# A minibinder against a VTC domain: helix face and strand edge

A leucine on a helix of our target, a VTC domain-containing protein from an Alphaproteobacteria bacterium, lies beside a strand available for backbone pairing. Our 79-residue minibinder starts out covering both. All structures and binding effects here are computed, and none has been tested experimentally.

The target sequence: MRNEIKFKGSYEQLRKIINSQSAQRTFPNRTINSLYFDTASLNDYHDSEEGTVPRKKIRVRWYGTSRFEGVATGTLETKKTLSNHREKTSVSIKGITQEEILSLVNNLRGEKLIPVVVVTYQRQYFQNTKHHRFTLDSKIVYSNISRTFKYLNRTFDYTNILELKINTNVDSSIAMNGYADLQTRFSKYCEAVKRFRN

The starting binder: MRFNEILEHEVPEDEAALDALMMEKGRETVAAIIRAGPLKNALVVIEYRGRRFRYLATLNPDGVVTLRMRALKPDEPVN

The predicted pose of the binder on its target:
């Protein structure tokens, strides 16, 4: 079931989409942090930019304002994009070292990966009576990360991302006509990498 | 690696193939986690085509991994 649509724009443009769908806040806002891993040659990044199928991403996600310092509580997540669907795997992790996280990442991927970037943002959650789920990501910050897990540089993305997940056989005529130019295949990982490449 | 696999949900006849596939996927993921070394117990969730499956894995002293799989309901928490 393919039911995810993304939009990129100003905060106000994306709020208009949410309002047009009569969606209401449903869950407390969260600060989300994602540390992405890739090969030294950035193979996952290149595959994503080229639209290759299959392609994959792997990251450690945690909530709150803390930097990555050997995550006390979080999840290790892998996403695969296949011809007509996506698969996501999450492993709960607690109190493991940077070397132990690399071992998990490398074994889940079957290859040697390095830490690359951290993406941090505020996520707001919405739902309407048709059970459409919306997430609005704002205040996006990208940080590049050394191979020893040190934060090096950071930059701010002043655009916002709205993701719409349609739960079931929902009428695809959802009134997106006025918003089609905002629709995107945006990847936070790829944008982060682009910002730090010379 | 040897597994003791347990299904913790009822399987409609028309979903038996999905459950078998998801047990295979869970087995592969858990094998990689256990081989990495830091975890003797793992909580894994796999989302496949909009369906979520939760796995509880325990590496037993005899080297066998007990792998408990449950198909989660749409709003069911993982824990």
């Amino acid at each position: 079931m393919r039911n995810e649509i993304k939009f990129k724009g100003s905060y106000e443009q994306l709020r208009k989409i949410i309002n047009s769908q009569s969606a209401q806040r449903t869950f407390p806002n969260r600060t989300i942090n994602s540390l992405y891993f890739d090969t030294a040659s950035l193979n996952d990044y290149h595959d994503s930019e080229e639209g290759t199928v299959p392609r994959k991403k792997i990251r450690v996600r945690w909530y709150g304002t803390s930097r990555f310092e050997g995550v006390a509580t979080g999840t290790l997540e892998t996403k695969k994009t296949l011809s007509n669907h996506r698969e996501k795997t999450s492993v709960s992790i607690k109190g493991i070292t940077q070397e132990e996280i690399l071992s998990l990442v490398n074994n889940l991927r079957g290859e040697k990966l390095i830490p690359v970037v951290v993406v941090t943002y505020q996520r707001q959650y919405f739902q309407n009576t048709k059970h459409h789920r919306f997430t609005l990501d704002s205040k996006i910050v990208y940080s590049n990360i050394s191979r020893t897990f040190k934060y090096l540089n950071r930059t701010f993305d002043y655009t916002n991302i709205l993701e719409l997940k349609i739960n079931t056989n929902v009428d695809s005529s959802i009134a997106m006509n006025g918003y089609a130019d905002l629709q995107t295949r945006f990847s936070k990982y790829c944008e982060a990498v682009k910002r730090f490449r010379n | 690696m040897r597994f003791n696999e347990i299904l913790e949900h009822e399987v409609p006849e028309d979903e038996a193939a999905l459950d078998a596939l998801m047990m295979e996927k869970g087995r592969e993921t858990v094998a990689a986690i256990i081989r990495a070394g830091p975890l003797k117990n793992a909580l894994v969730v796999i989302e496949y085509r909009g369906r979520r499956f939760r796995y509880l894995a325990t590496l037993n002293p005899d080297g066998v991994v007990t792998l408990r799989m449950r198909a989660l309901k749409p709003d069911e928490p993982v824990n």

That leucine is the target's L104, touched by binder I33 and A36 from the first helix and P38 and L39 from the following loop. The binder's second strand pairs with target K88, S90 and S92. Each step mutates the binder and is compared with the baseline, the best design so far.

## The paired strand and the first helix

We begin with L to V at position 39, V to E at 44, I to H at 46 and R to K at 49. Predicted affinity is far lower, and no reliable pose emerges. The original residues rest against target L104, V91, T89 and H85, respectively. Putting a charge against greasy V91 may be costly, but we cannot separate the four mutations.

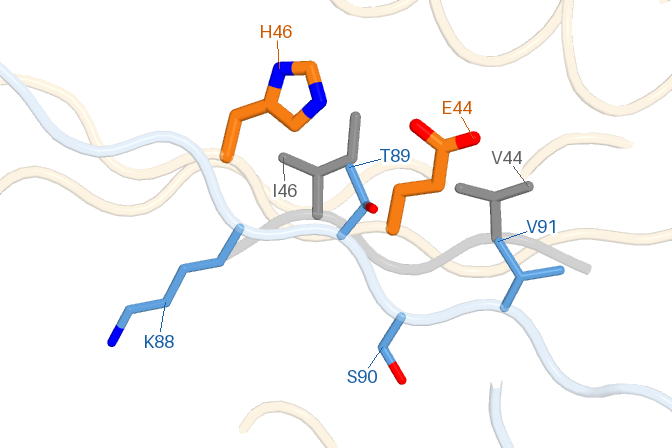
V to E at position 44 and I to H at 46 near target K88 to V91, with old side chains gray, new ones orange and target residues blue. Here and below, any dashes link polar atoms that lie close in one sampled model; some don't hold up in repeat predictions, and the text doesn't count them.

Next come K to V at position 25, A to N at 36, P to S at 38 and L to F at 39. This set also scores far below the baseline, with its placement uncertain. It removes the lysine that forms a salt bridge with target E87 and alters much of the surface covering L104, possibly disrupting that nonpolar fit.

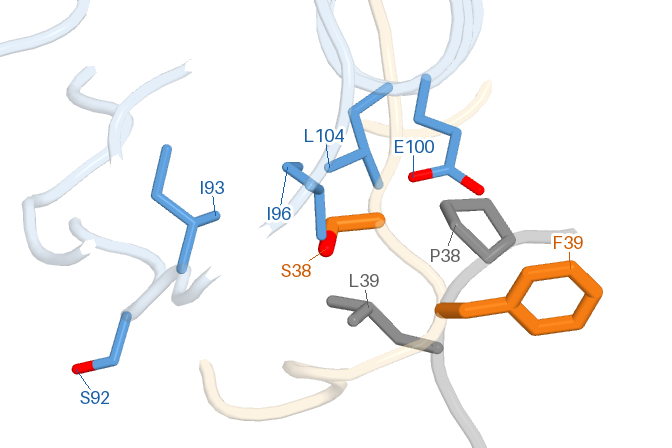
L to F at position 39 and P to S at 38, overlaid on the earlier pose, near target I96, E100 and L104.

Taken alone, K to N at position 25 is predicted to be neutral. The salt bridge to target E87 becomes a hydrogen bond, and binder I33 gains contact with target L108. A polar partner seems sufficient here, so we stay with the starting design.

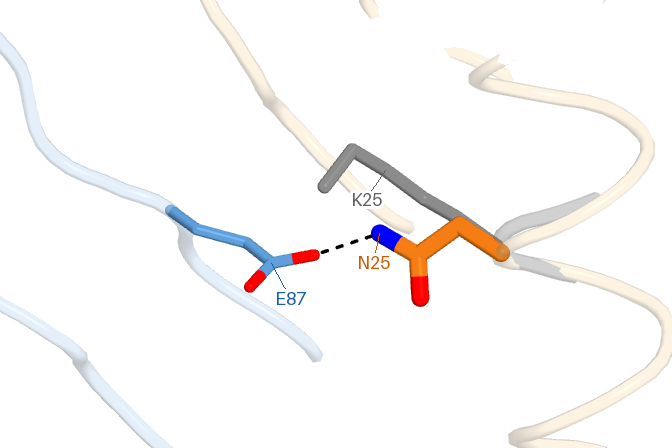
K to N at position 25 beside target E87.

Now we combine I to S at position 33, P to A at 38, L to K at 43 and Y to F at 48, which is expected to hurt. Serine only grazes target V91 and L104, where isoleucine packed, and binder positions 38 and 39 both leave L104. Lysine keeps the backbone bond to target S92 without the packing, phenylalanine keeps tyrosine's contacts with H85 and E87, and binder D75 loses its salt bridge. Thinner hydrophobic coverage is a plausible cause.

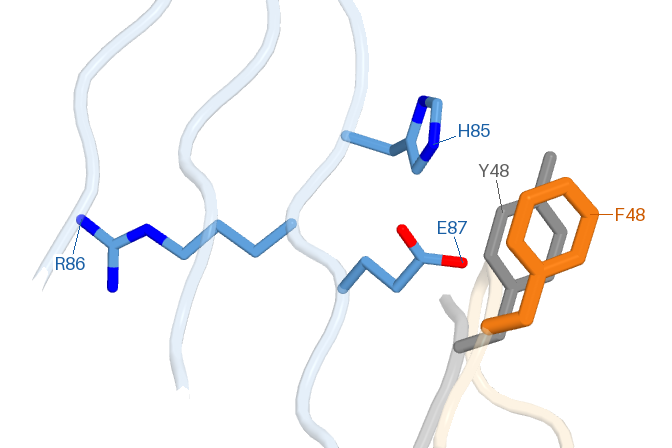
Y to F at position 48 beside target H85, R86 and E87.

With A to K at position 32, predicted affinity is essentially unchanged. Alanine touches target N107 and L108, and lysine retains only L108. Its flexible chain may let the charge escape toward solvent.

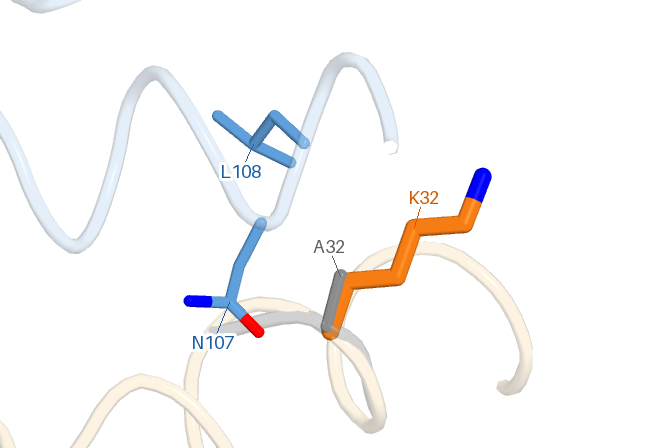
A to K at position 32 beside target N107 and L108.

The next step makes P to S at position 38, L to I at 39, V to A at 45 and E to R at 47. It is predicted to be strongly deleterious. The pose shifts, positions 38 and 39 come away from the target, and binder A32 loses target N107. The backbone bonds to S90 and K88 survive, but the new arginine sits near target R2, where repulsion may add to the damage.

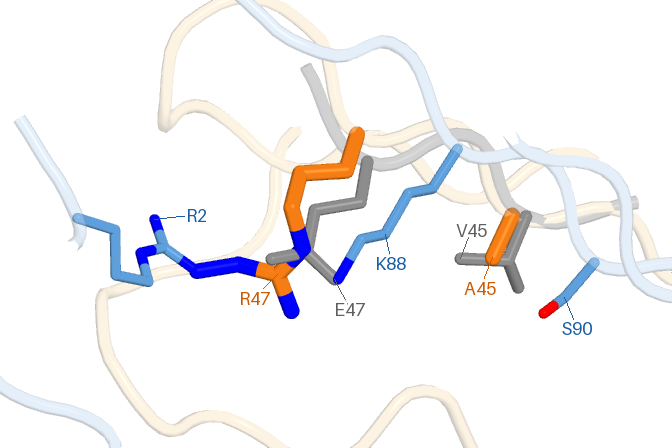
E to R at position 47 and V to A at 45 near target R2, K88 and S90.

## The loops at the rim

Changing D to N at position 75 scores level with the baseline. The uncharged amide gives up the salt bridge to target R133 and finds no lasting replacement, suggesting that this design depends little on that pair.

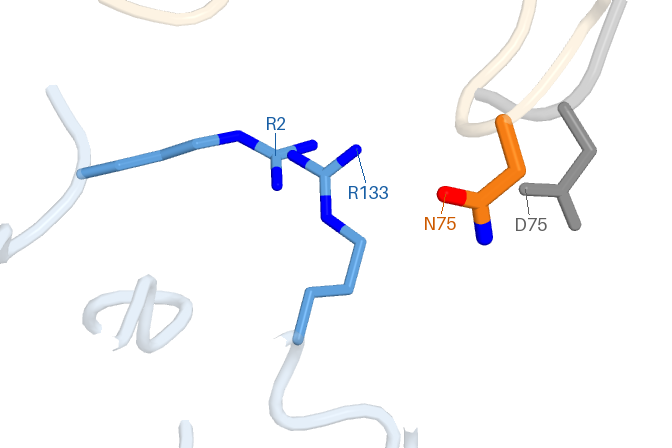
D to N at position 75 near target R2 and R133.

R to H at position 49 is likewise predicted to be neutral. Histidine lies against target H85 as arginine does, while binder K25 adds packing on target E87 and binder I33 reaches L108.

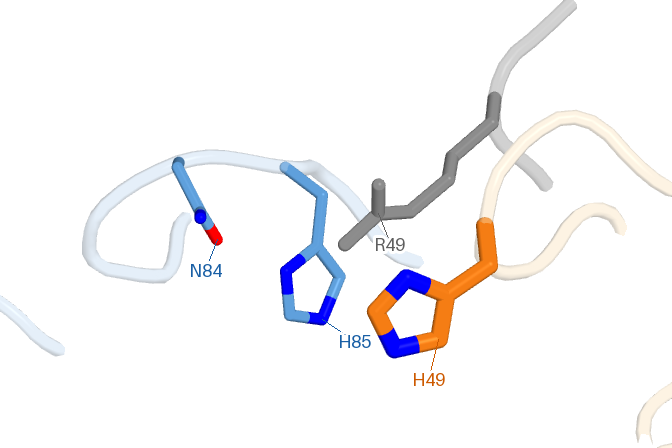
R to H at position 49 beside target N84 and H85.

For R to L at position 49, predicted affinity is higher, and this becomes our baseline. Leucine also packs on target H85, and a compact, nonpolar side chain may suit that ring better. The additional K25 and I33 contacts match those seen with histidine, so they cannot by themselves explain the gain.

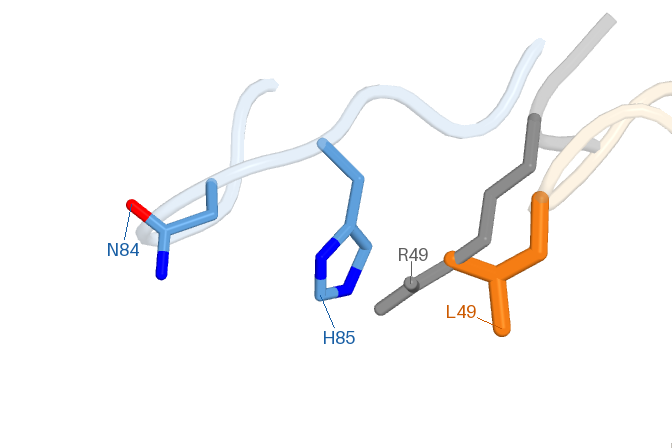
R to L at position 49 beside target N84 and H85.

## Around the target helix

With L49 in place, P to L at position 38 is expected to hurt. Leucine still touches target E100 and L104, but binder A36 loses its packing and backbone hydrogen bond with S103, and I33 loses L108. The longer side chain may nudge the end of the binder helix out of position.

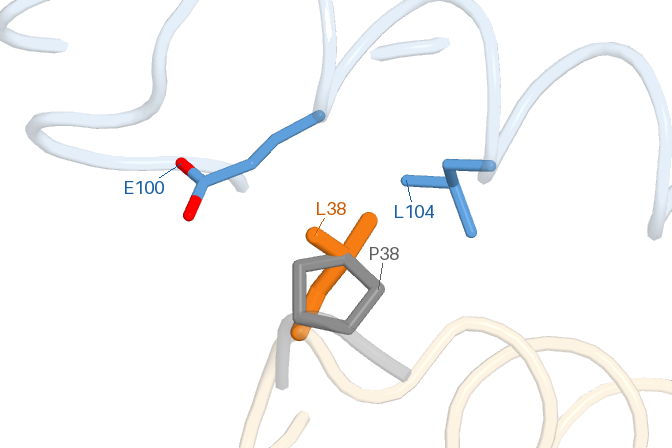
P to L at position 38 beside target E100 and L104.

T to L at position 29 scores below the baseline too. Threonine only brushes target T89 and L108, whereas leucine packs on both, and binder E47 gains packing on K88. Meanwhile, binder K25 stops packing on E87, and D75 loses a salt bridge that this baseline makes with target R2. Filling one gap may strain the fit elsewhere.

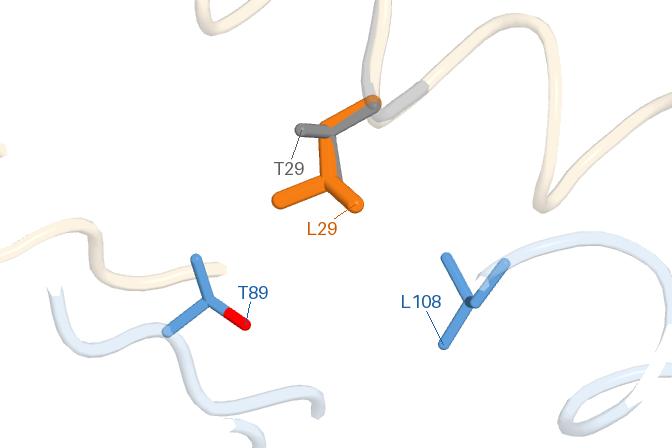
T to L at position 29 between target T89 and L108.

## The rim, the helix face and the end of the strand

D to S at position 75 is predicted to be deleterious. The salt bridges to target R2 and R133 disappear, as does binder I33's contact with L108. Why was asparagine tolerated? Perhaps the charge matters more in this baseline, where it also engages R2, or perhaps serine is simply a poorer substitute.

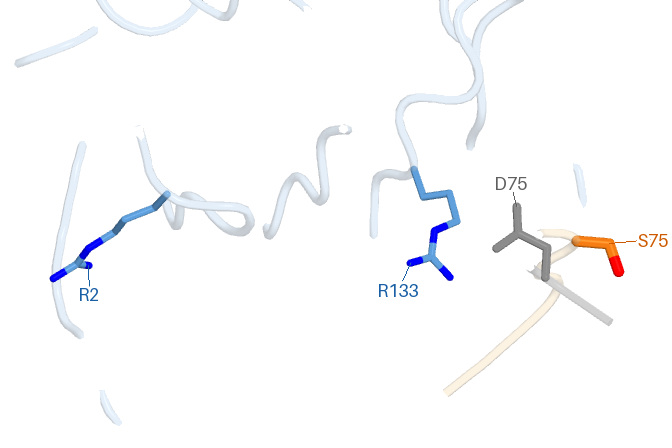
D to S at position 75 near target R2 and R133.

After A to F at position 32, predicted affinity is much lower. Phenylalanine touches target N107 as well as L108, which alanine already covers in this baseline, so the contacts do not explain the drop. Since flexible lysine was tolerated, the rigid ring may be the difficulty.

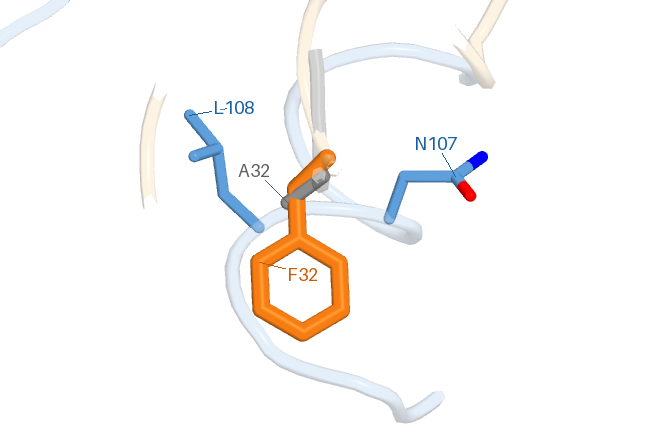
A to F at position 32 beside target N107 and L108.

Together, A to P at position 32, A to F at 36, P to M at 38 and L to F at 43 score far below the baseline. Proline, a helix breaker, hardly reaches target L108. Position 36 loses its hold on S103, L104 and N107, and binder L39 leaves L104, although methionine packs on S103 and L104. Position 43 keeps its S92 contacts, so the trouble probably lies around the helix.

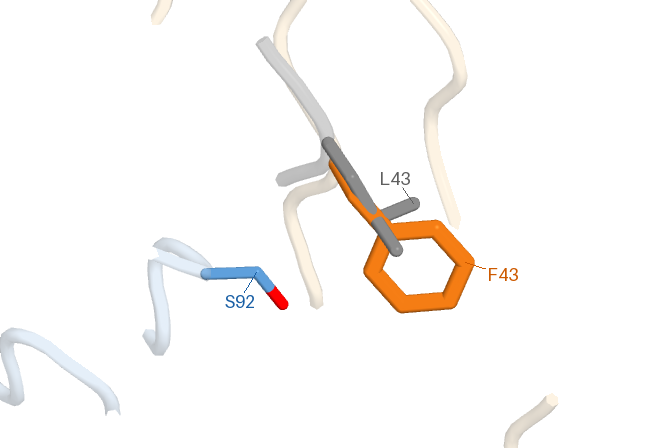
L to F at position 43 beside target S92.

The single mutation L to T at position 43 is expected to hurt. Threonine preserves the backbone bond to target S92 but not leucine's packing there. Binder E47 gains packing on K88, and I33 loses L108. The smaller, polar side chain may support this end of the strand less well.

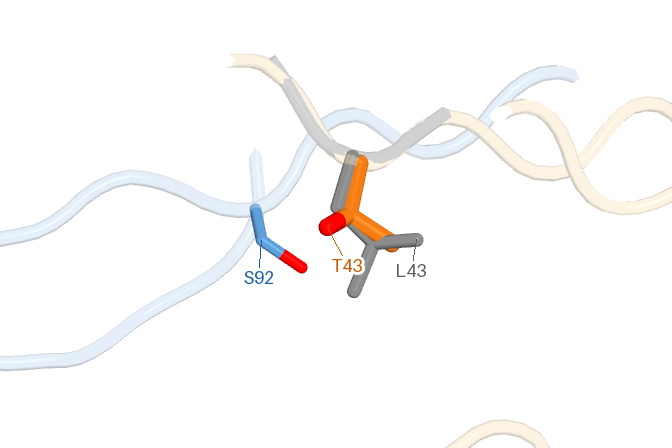
L to T at position 43 beside target S92.

We then make D to W at position 19, P to V at 38, L to M at 39 and T to A at 58. The combination is predicted to be beneficial, and we keep it. Valine retains proline's contacts with target E100 and L104, and methionine stays on L104, perhaps with a better fit. Positions 19 and 58 make no persistent target contact before or after. Binder I33, L43 and V44 actually lose packing on L108, S92 and V91, respectively, so the contacts do not account for the gain, and no single mutation earns the credit.

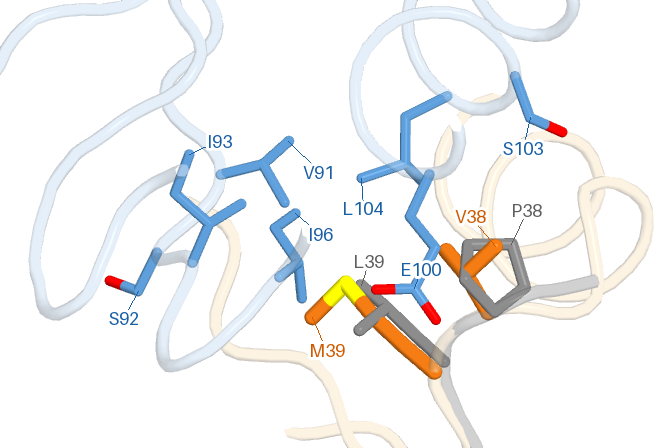
L to M at position 39 and P to V at 38 near target V91, E100 and L104.

## The interface as a whole

Our best design carries W19, V38, M39, L49 and A58. It scores far above the start, with a confidently predicted interface.

The final binder: MRFNEILEHEVPEDEAALWALMMEKGRETVAAIIRAGVMKNALVVIEYLGRRFRYLAALNPDGVVTLRMRALKPDEPVN

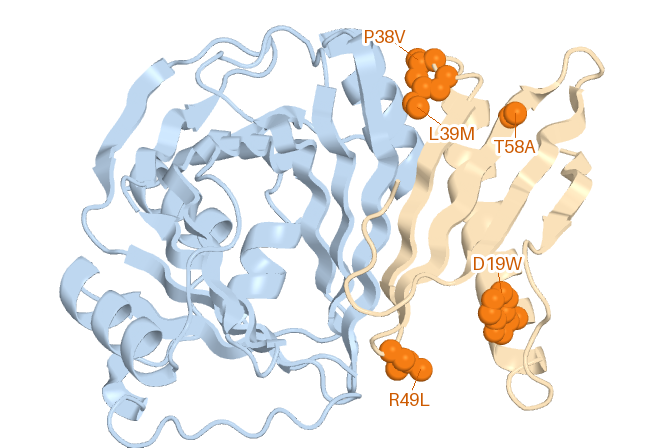
The final complex, with the target pale blue, the binder pale orange and side chains that differ from the start as orange spheres.

So what does this target want? The predictions favor nonpolar cover over its L104, supplied by binder I33, a small A36, and V38 with M39. They also favor a strand whose positions 43, 45 and 47 pair with target S92, S90 and K88. Leucine is preferred to threonine at binder position 43, and to arginine or histidine at 49, against target H85. Position 25 accepts lysine or asparagine opposite E87, and aspartate is the safer choice at 75, near the target's arginines.

The models argue against phenylalanine at binder position 32 and leucine at 29 or 38, even though each packs against the target. More tentatively, because the evidence comes from combined mutations, avoid bulk at 36, serine at 33 or 38, a charge at 44 and a positive residue at 47.